# Reading a nanobody interface on a DUF4397 domain-containing protein

Target, a DUF4397 domain-containing protein, numbered sequentially: MANTINVKQCDNELIILAYQGSASFELCRILSGNYNSVNVNINIYPGQFQGTLLLDGINIGLNGNYNIALAPGIYSLIGLCVDWGGPQACAFSLNGVGVSMITTGASIGLFAYTAPVTLTV

Starting binder, a nanobody, also numbered straight along its chain: QVQLQESGGGLVQPGGSLRLSCAASGFTVRGILMGWFRQAPGKEREFVAASIDLVGLTNYADSVKGRFTISTDNAKNTVYLQMNSLNSGDTAVYYCAAQRLLLGRFDDESSYNYWGQGTQVTVSS

Computed backbone of the complex, before any changes:
């Protein structure tokens, strides 16, 4: 199965957690400075997970295609959107479908998160 | 003023149970990375467990998986560590820690910027 996460909004931090049964781990983390451009495609393919994909765009825009290997199975993904101060922006899509955000109302820190979305690898 | 206050430590026999509490003030724990670490005499402080209650995240060190459970009572702004099937290797000072901006790895002590004073757990026959 081919799966793609696209990120075009991140200010300041998007953490995508993966859940499988009772286990959870950090799949990827994307950092961005205020007003920096983000256009990231993350391709997920079958294989051995090598640890969190960290993309640091604090001082320069993030653009590109990246790969994550995951063991075959069914995962639930939850996005965490974190603000360090200033503007708040955070969004991602899975396989072309935007993932709905739930606001916490916080002016700093975890300001939004997503409902679980299914990822089948 | 952020404060973390651990309680519930003590002396316990092997195979016994204890529940540690971490009462927080100065912030609400629900959307915060909360962690438990421990330090045995002469050893480096090591990760035990972490949670973000709002999203159901829990993470455990391999040495405690299946025996320890982290949980949160949001009404009391308190995080717990339920410790079952204790053995002598669990003897340590246990610390509660927090990180508000979710920076860094959840199992790395350098990621946490608020710490309690610690509570002693001693497992002896």
């Amino acid at each position: 199965m081919a799966n793609t996460i696209n990120v075009k909004q991140c200010d300041n931090e998007l953490i995508i957690l993966a859940y499988q049964g009772s286990a959870s781990f950090e799949l990827c983390r994307i950092l961005s400075g205020n007003y920096n451009s983000v256009n990231v495609n993350i391709n997920i393919y079958p294989g051995q997970f090598q640890g969190t994909l960290l993309l640091d765009g604090i001082n320069i825009g993030l653009n590109g295609n990246y790969n994550i290997a995951l063991a075959p199975g069914i995962y639930s993904l939850i996005g965490l959107c974190v603000d360090w101060g200033g503007p708040q922006a955070c969004a991602f899509s899975l396989n072309g479908v935007g993932v709905s955000m739930i606001t916490t109302g916080a002016s700093i820190g975890l300001f939004a998160y997503t409902a679980p979305v299914t990822l089948t690898v | 003023q952020v404060q973390l206050q651990e309680s519930g430590g003590g002396l316990v026999q092997p195979g016994g149970s204890l529940r540690l509490s971490c009462a927080a003030s100065g912030f609400t724990v629900r959307g915060i990375l909360m962690g438990w670490f421990r330090q045995a005499p002469g050893k480096e402080r090591e990760f035990v467990a972490a949670s973000i209650d709002l999203v159901g995240l829990t993470n455990y060190a391999d040495s405690v998986k299946g025996r320890f459970t982290i949980s949160t009572d949001n009404a009391k702004n308190t995080v717990y560590l339920q410790m079952n099937s204790l053995n002598s290797g669990d003897t340590a000072v246990y610390y509660c820690a927090a990180q508000r901006l979710l920076l860094g790895r959840f199992d790395d002590e350098s990621s946490y910027n608020y710490w309690g004073q610690g509570t002693q757990v001693t497992v002896s026959s």

Every structure and every binding effect described here is computed, not measured, and may be mistaken.

## G31N with L54I

The starting design is the first template. One variant changes binder G31, in CDR1, to N and binder L54, in CDR2, to I. Does the pair help or hurt?

Prediction: the variant ranks better. L54 packs against target Y113; I54 keeps that contact, adds T104, and forms a backbone hydrogen bond to Y113. N31 has only slight contact with T104, A106 and L110. Nearby, L57 gains Y19, while V55 loses its backbone hydrogen bond to Y19 and its packing on I78. A likely reason is that I54 stays hydrophobic beside Y113, though the edits are not separated. Both are carried into the template.

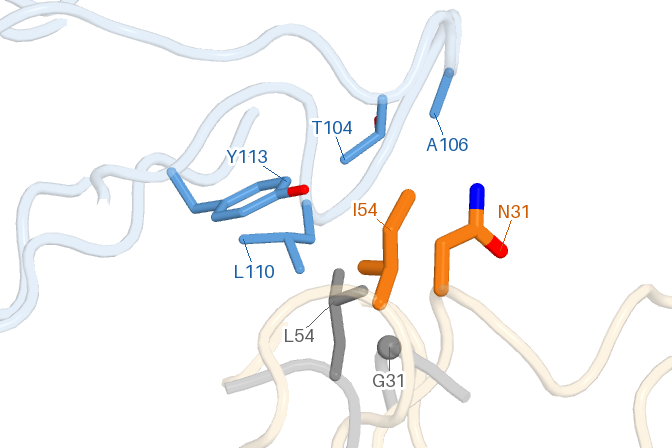
G31N and L54I, with old side chains in gray, new ones in orange and target residues T104, A106, L110 and Y113 in blue. These views use one predicted model apiece and draw its polar contacts as dashes; the text counts only contacts that most of the models share.

## N31S with I52E

Now binder N31 in CDR1 becomes S, and I52 in CDR2 becomes E. How does the template take a smaller polar residue and a new negative charge?

Prediction: binding is predicted to be strongly impaired. In the template, N31 lightly touches T104, A106 and L110, and I52 lightly touches L80 and L110. The model finds no reliable placement for the variant, so its new contacts cannot be read. The charge of E52 probably sits poorly near hydrophobic L80 and L110, but S31 may share the blame. The template is unchanged.

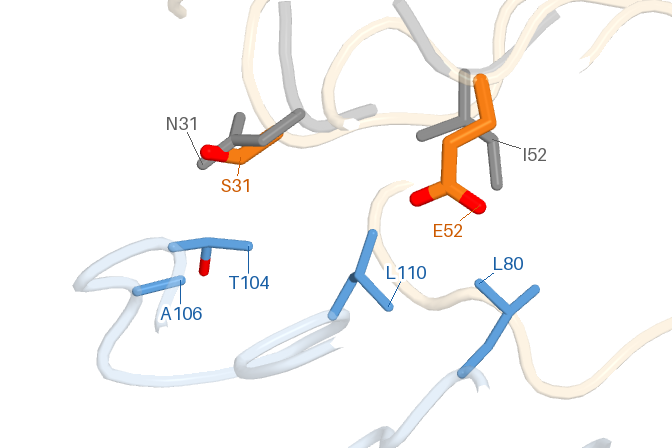
N31S and I52E, laid onto the earlier design's pose, near target residues L80, T104, A106 and L110.

## L103A

Binder L103 sits in CDR3. What follows from trimming it to A?

Prediction: predicted affinity decreases. L103 packs against target W84, and A103 makes no lasting contact with the target. Neighbors loosen too: L101 leaves W84 and L102 leaves I15. The small side chain of A probably offers too little hydrophobic surface beside W84. L103 stays in the template.

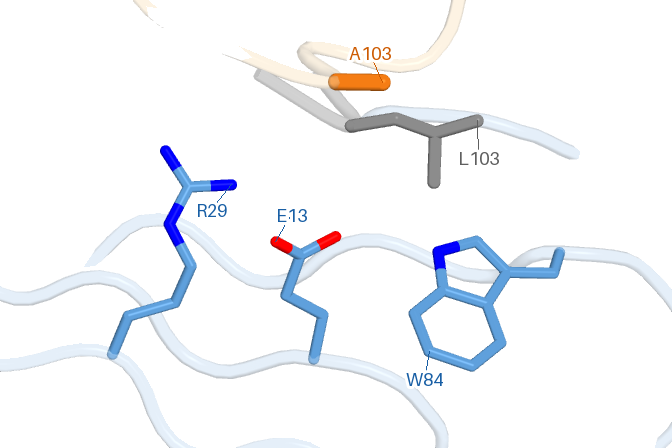
L103A near target residues E13, R29 and W84.

## T58K with G104Q

This variant places K at binder position 58 in CDR2 and Q at position 104 in CDR3. Do two longer, polar side chains find partners?

Prediction: the variant ranks worse. T58 only grazes target Y19, and K58 loses even that. G104 and Q104 both make slight contact with R29. Elsewhere, I54 loses T104 and its backbone hydrogen bond to Y113, and L101 loses W84, while V55 gains I78. The added bulk and polarity appear to bring no useful contact, though the pair cannot be split. Neither edit is kept.

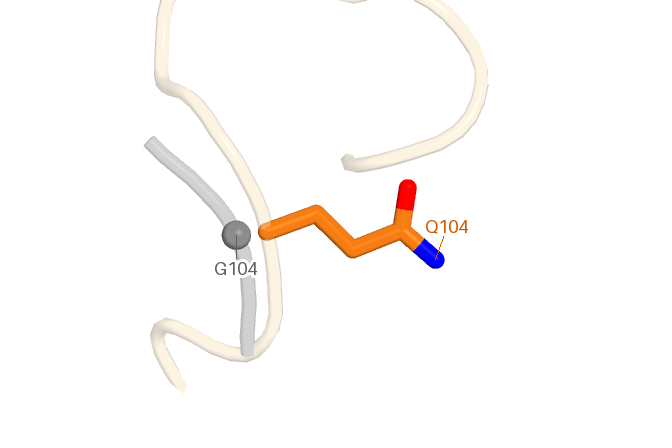
G104Q, with no target residue close enough to be drawn.

## L102T

Binder L102 lies in the middle of CDR3. Can T, smaller and more polar, stand in for it?

Prediction: the edit is predicted to diminish binding severely. L102 packs against target I15 and V82, and its backbone hydrogen-bonds to R29. With T102, the modelled complex no longer settles into a trustworthy arrangement. T is probably too polar and too small to replace L between two hydrophobic residues. The template keeps L102.

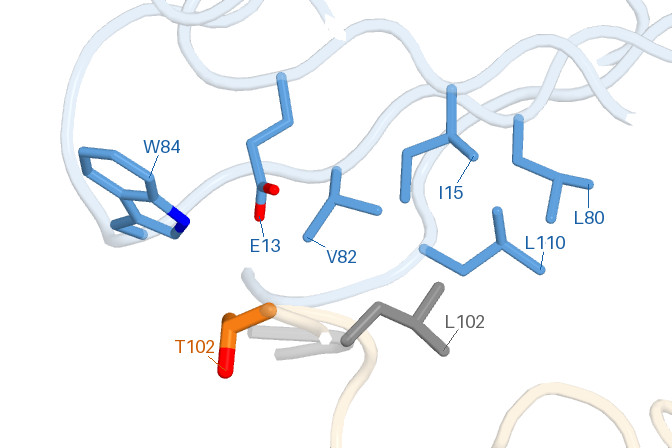
L102T near target residues E13, I15, L80, V82, W84 and L110.

## L57I with L101I

Here two leucines become isoleucines, one at binder position 57 in CDR2 and one at 101 in CDR3. Does changing the shape, but not the hydrophobic character, matter?

Prediction: predicted affinity stays about the same. L57 packs against target Y19 and L80, while I57 keeps only Y19. L101 packs against W84 and I108, while I101 keeps only I108. The lost contacts would suggest a penalty that the ranking does not show; perhaps the similar size and hydrophobicity compensate. With no gain, the template retains both leucines.

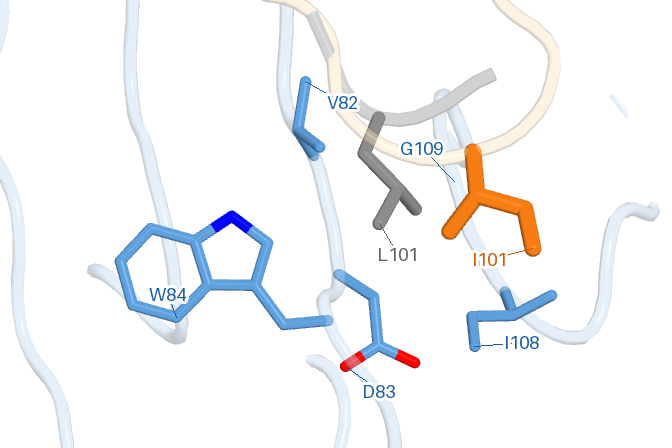
L101I near target residues V82, D83, W84, I108 and G109.

## R105E

Binder R105, in CDR3, carries a positive charge. What happens when E reverses it?

Prediction: the variant ranks about level with the template. R105 only lightly touches target E26, R29 and T52, and E105 has no stable contact. Other changes run both ways: V55 gains a backbone hydrogen bond to Y19 and packing on I78, while I54 loses T104 and its backbone hydrogen bond to Y113, and L57 loses Y19. Since R105 contributes only light contact, its charge may matter little here. R105 remains.

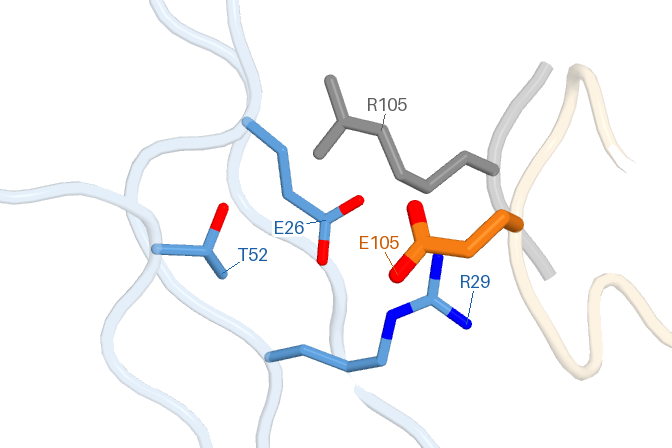
R105E near target residues E26, R29 and T52.

## V55W

Binder V55 is a compact residue in CDR2. Is there room for W, a much larger aromatic one?

Prediction: predicted affinity is far lower. V55 packs against target L80 and Y113, but the model cannot place the W55 variant dependably. The likely problem is size, since W is hydrophobic enough but far bulkier than V. V55 stays.

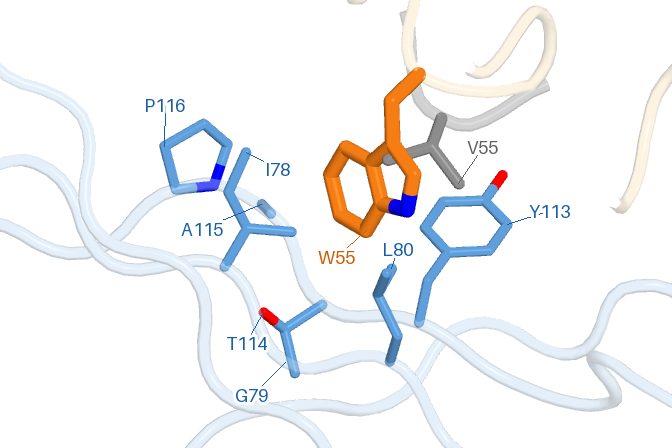
V55W near target residues I78, G79, L80, Y113, T114, A115 and P116.

## N59D with F106G

This variant gives N59, in CDR2, a negative charge as D and strips F106, in CDR3, down to G. Can the binder manage without the aromatic ring?

Prediction: binding is predicted to be impaired by a wide margin. In the template, F106 packs against target L17 and N59 lightly touches S24. No dependable pose emerges for the variant. G106 cannot supply the hydrophobic surface of F, a plausible cause, but the effect of D59 is not isolated. Both original residues are kept.

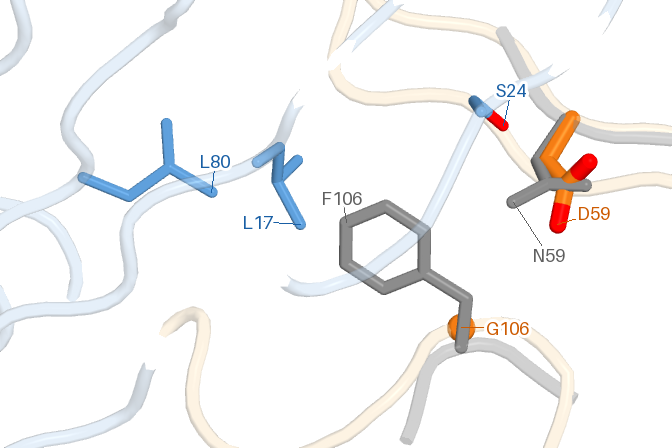
N59D and F106G, laid onto the earlier design's pose, near target residues L17, S24 and L80.

## N31L with L102V

Binder N31 in CDR1 becomes hydrophobic L, while L102 in CDR3 shortens to V. Does the exchange pay?

Prediction: the variant ranks worse. L31 touches only L110 lightly, without N31's slight contacts to T104 and A106. V102 keeps the backbone hydrogen bond to R29 and the packing on V82 but loses I15. Meanwhile V55 gains I78, I54 loses T104 and its backbone hydrogen bond to Y113, and L57 loses Y19. V is probably a little short for position 102, though L31 could contribute as well. The template stands.

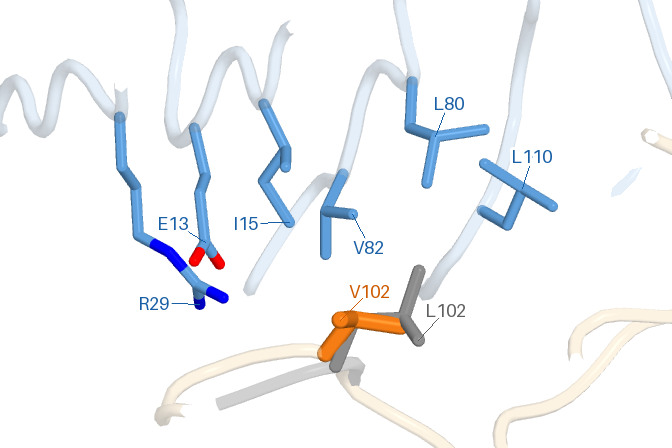
L102V near target residues E13, I15, R29, L80, V82 and L110.

## R105Y with N113D

Binder position 105 in CDR3 now receives Y, and N113, later in the same loop, becomes D. What does an aromatic side chain with a polar hydroxyl do here?

Prediction: predicted affinity increases. Where R105 makes only light contact with E26, R29 and T52, Y105 packs against L17, F25 and E26. Its side chain also hydrogen-bonds to S24 and to the backbone of S24 and F25. Position 113 has no steady target contact before or after. Y105 probably helps by combining aromatic surface with hydrogen bonding, but the share due to D113 is untested. Both edits join the template.

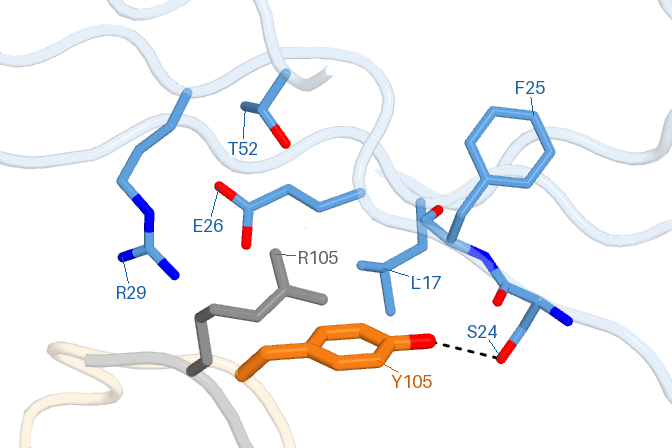
R105Y near target residues L17, S24, F25, E26, R29 and T52.

## L103P

Binder L103 in CDR3 is tested again, this time as P. Can a rigid residue take its place?

Prediction: the edit is predicted to diminish binding sharply. L103 packs against target W84; with P103, no reliable pose is found. P restricts the backbone and lacks the reach of L, which may explain the loss. L103 is retained.

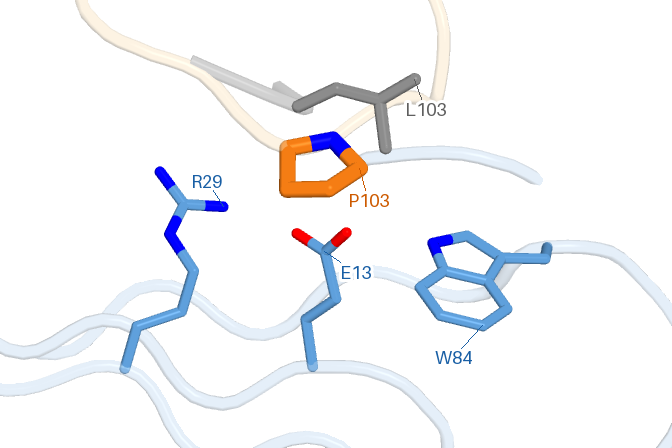
L103P, laid onto the earlier design's pose, near target residues E13, R29 and W84.

## L101F

Binder L101 in CDR3 becomes F, exchanging an aliphatic side chain for an aromatic one. Is the larger ring welcome?

Prediction: the variant ranks better. L101 packs against target W84 and I108; F101 keeps both and adds V82 and G109. The broader aromatic surface is a likely reason, and here the edit stands alone, so the gain belongs to it. F101 enters the template.

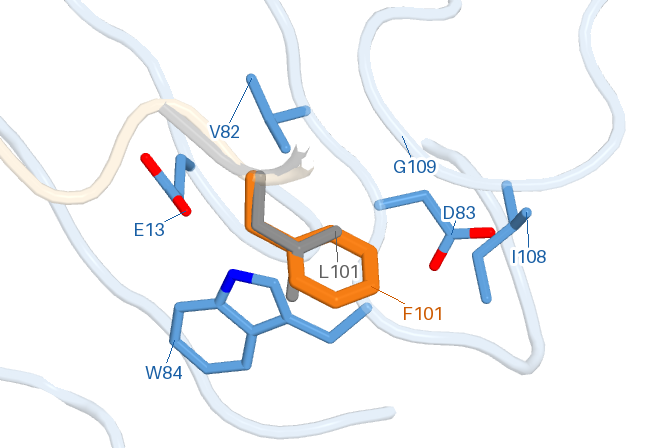
L101F near target residues E13, V82, D83, W84, I108 and G109.

## I52L with L103S

Binder I52 in CDR2 becomes L, and L103 in CDR3 becomes S, small and polar. How does the template respond?

Prediction: predicted affinity is much lower. L52 packs against L80, where I52 only lightly touches L80 and L110. S103 slightly contacts E26 and R29, whereas L103 lies near E13, R29 and W84. The whole pose shifts, and F101 loses V82, I108 and G109. Loss of hydrophobic surface at 103 is a plausible cause, but the edits are not separated. Neither is adopted.

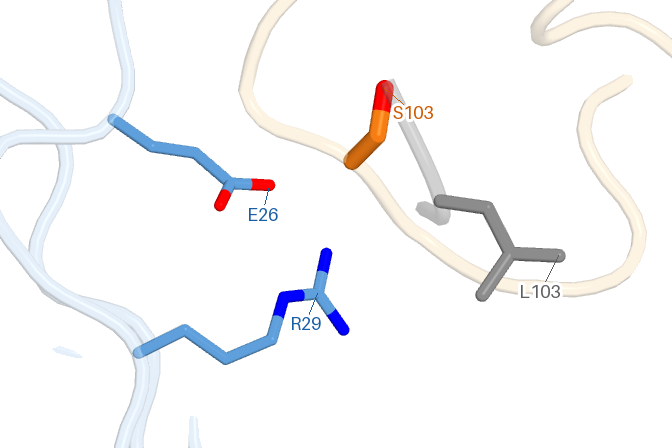
L103S, with the old binder laid onto the new pose, near target residues E26 and R29.

## D53S

Binder D53, in CDR2, loses its negative charge on becoming S. Does the interface notice?

Prediction: predicted affinity is essentially unchanged. Neither D53 nor S53 has a steady target contact, so the charge probably has little to act on. D53 stays in the template.

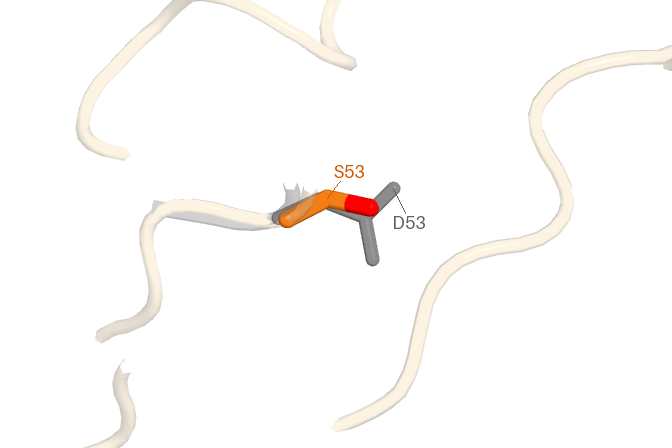
D53S, with no target residue close enough to be drawn.

## I52L with S110E

The I52L edit returns in CDR2, now joined by S110E in CDR3, which adds a negative charge. Does this pairing fare well?

Prediction: binding is predicted to be impaired. L52 packs against L80 and L110, more firmly than I52 does, and V55 gains I78. Yet I54 loses its backbone hydrogen bond to Y113, and Y105 loses its hydrogen bond to S24 itself. Position 110 has no steady target contact either way. Those lost bonds may outweigh the added packing, but the contacts do not show which edit is responsible. The template is unchanged.

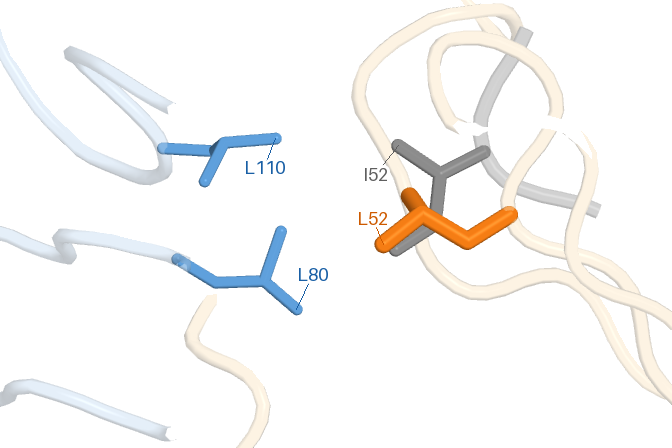
I52L near target residues L80 and L110.

## The final design

The last template is the best design overall. It carries G31N, L54I, L101F, R105Y and N113D, and its predicted affinity is far higher than that of the starting binder.

Final binder: QVQLQESGGGLVQPGGSLRLSCAASGFTVRNILMGWFRQAPGKEREFVAASIDIVGLTNYADSVKGRFTISTDNAKNTVYLQMNSLNSGDTAVYYCAAQRFLLGYFDDESSYDYWGQGTQVTVSS

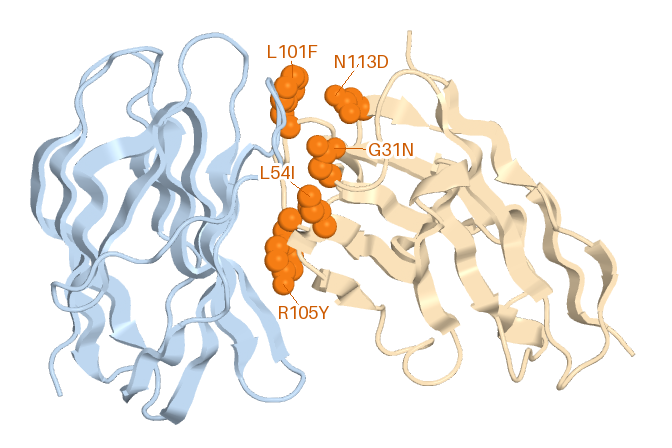
The whole final complex, with the target in pale blue, the binder in pale orange and the side chains that differ from the start as orange spheres.

## What this target wants from a binder

The predictions favor a hydrophobic CDR3 core. Position 101 does best with a large aromatic: F improves on L by itself. Position 102 favors L, which packs on target I15 and V82; T fails alone, and V appears only in a weaker pair. Position 103 favors L beside W84, since A and P each do worse alone and S does worse in a pair.

At position 105, Y looks favorable for its packing and hydrogen bonds around S24 and F25, although it arrives with N113D. Reversing the charge there changes little. F106, which packs on L17, seems worth keeping, but its only test includes N59D.

In CDR2, the predictions favor a compact hydrophobic residue at 55, where W is too much, and I at 54 beside Y113, though I54 arrives with G31N. Position 52 is best left as I on present evidence: E and L appear only in losing pairs. Position 53 tolerates the loss of its charge.

The main things to avoid are small or polar replacements in the 102–103 stretch and oversized side chains at 55.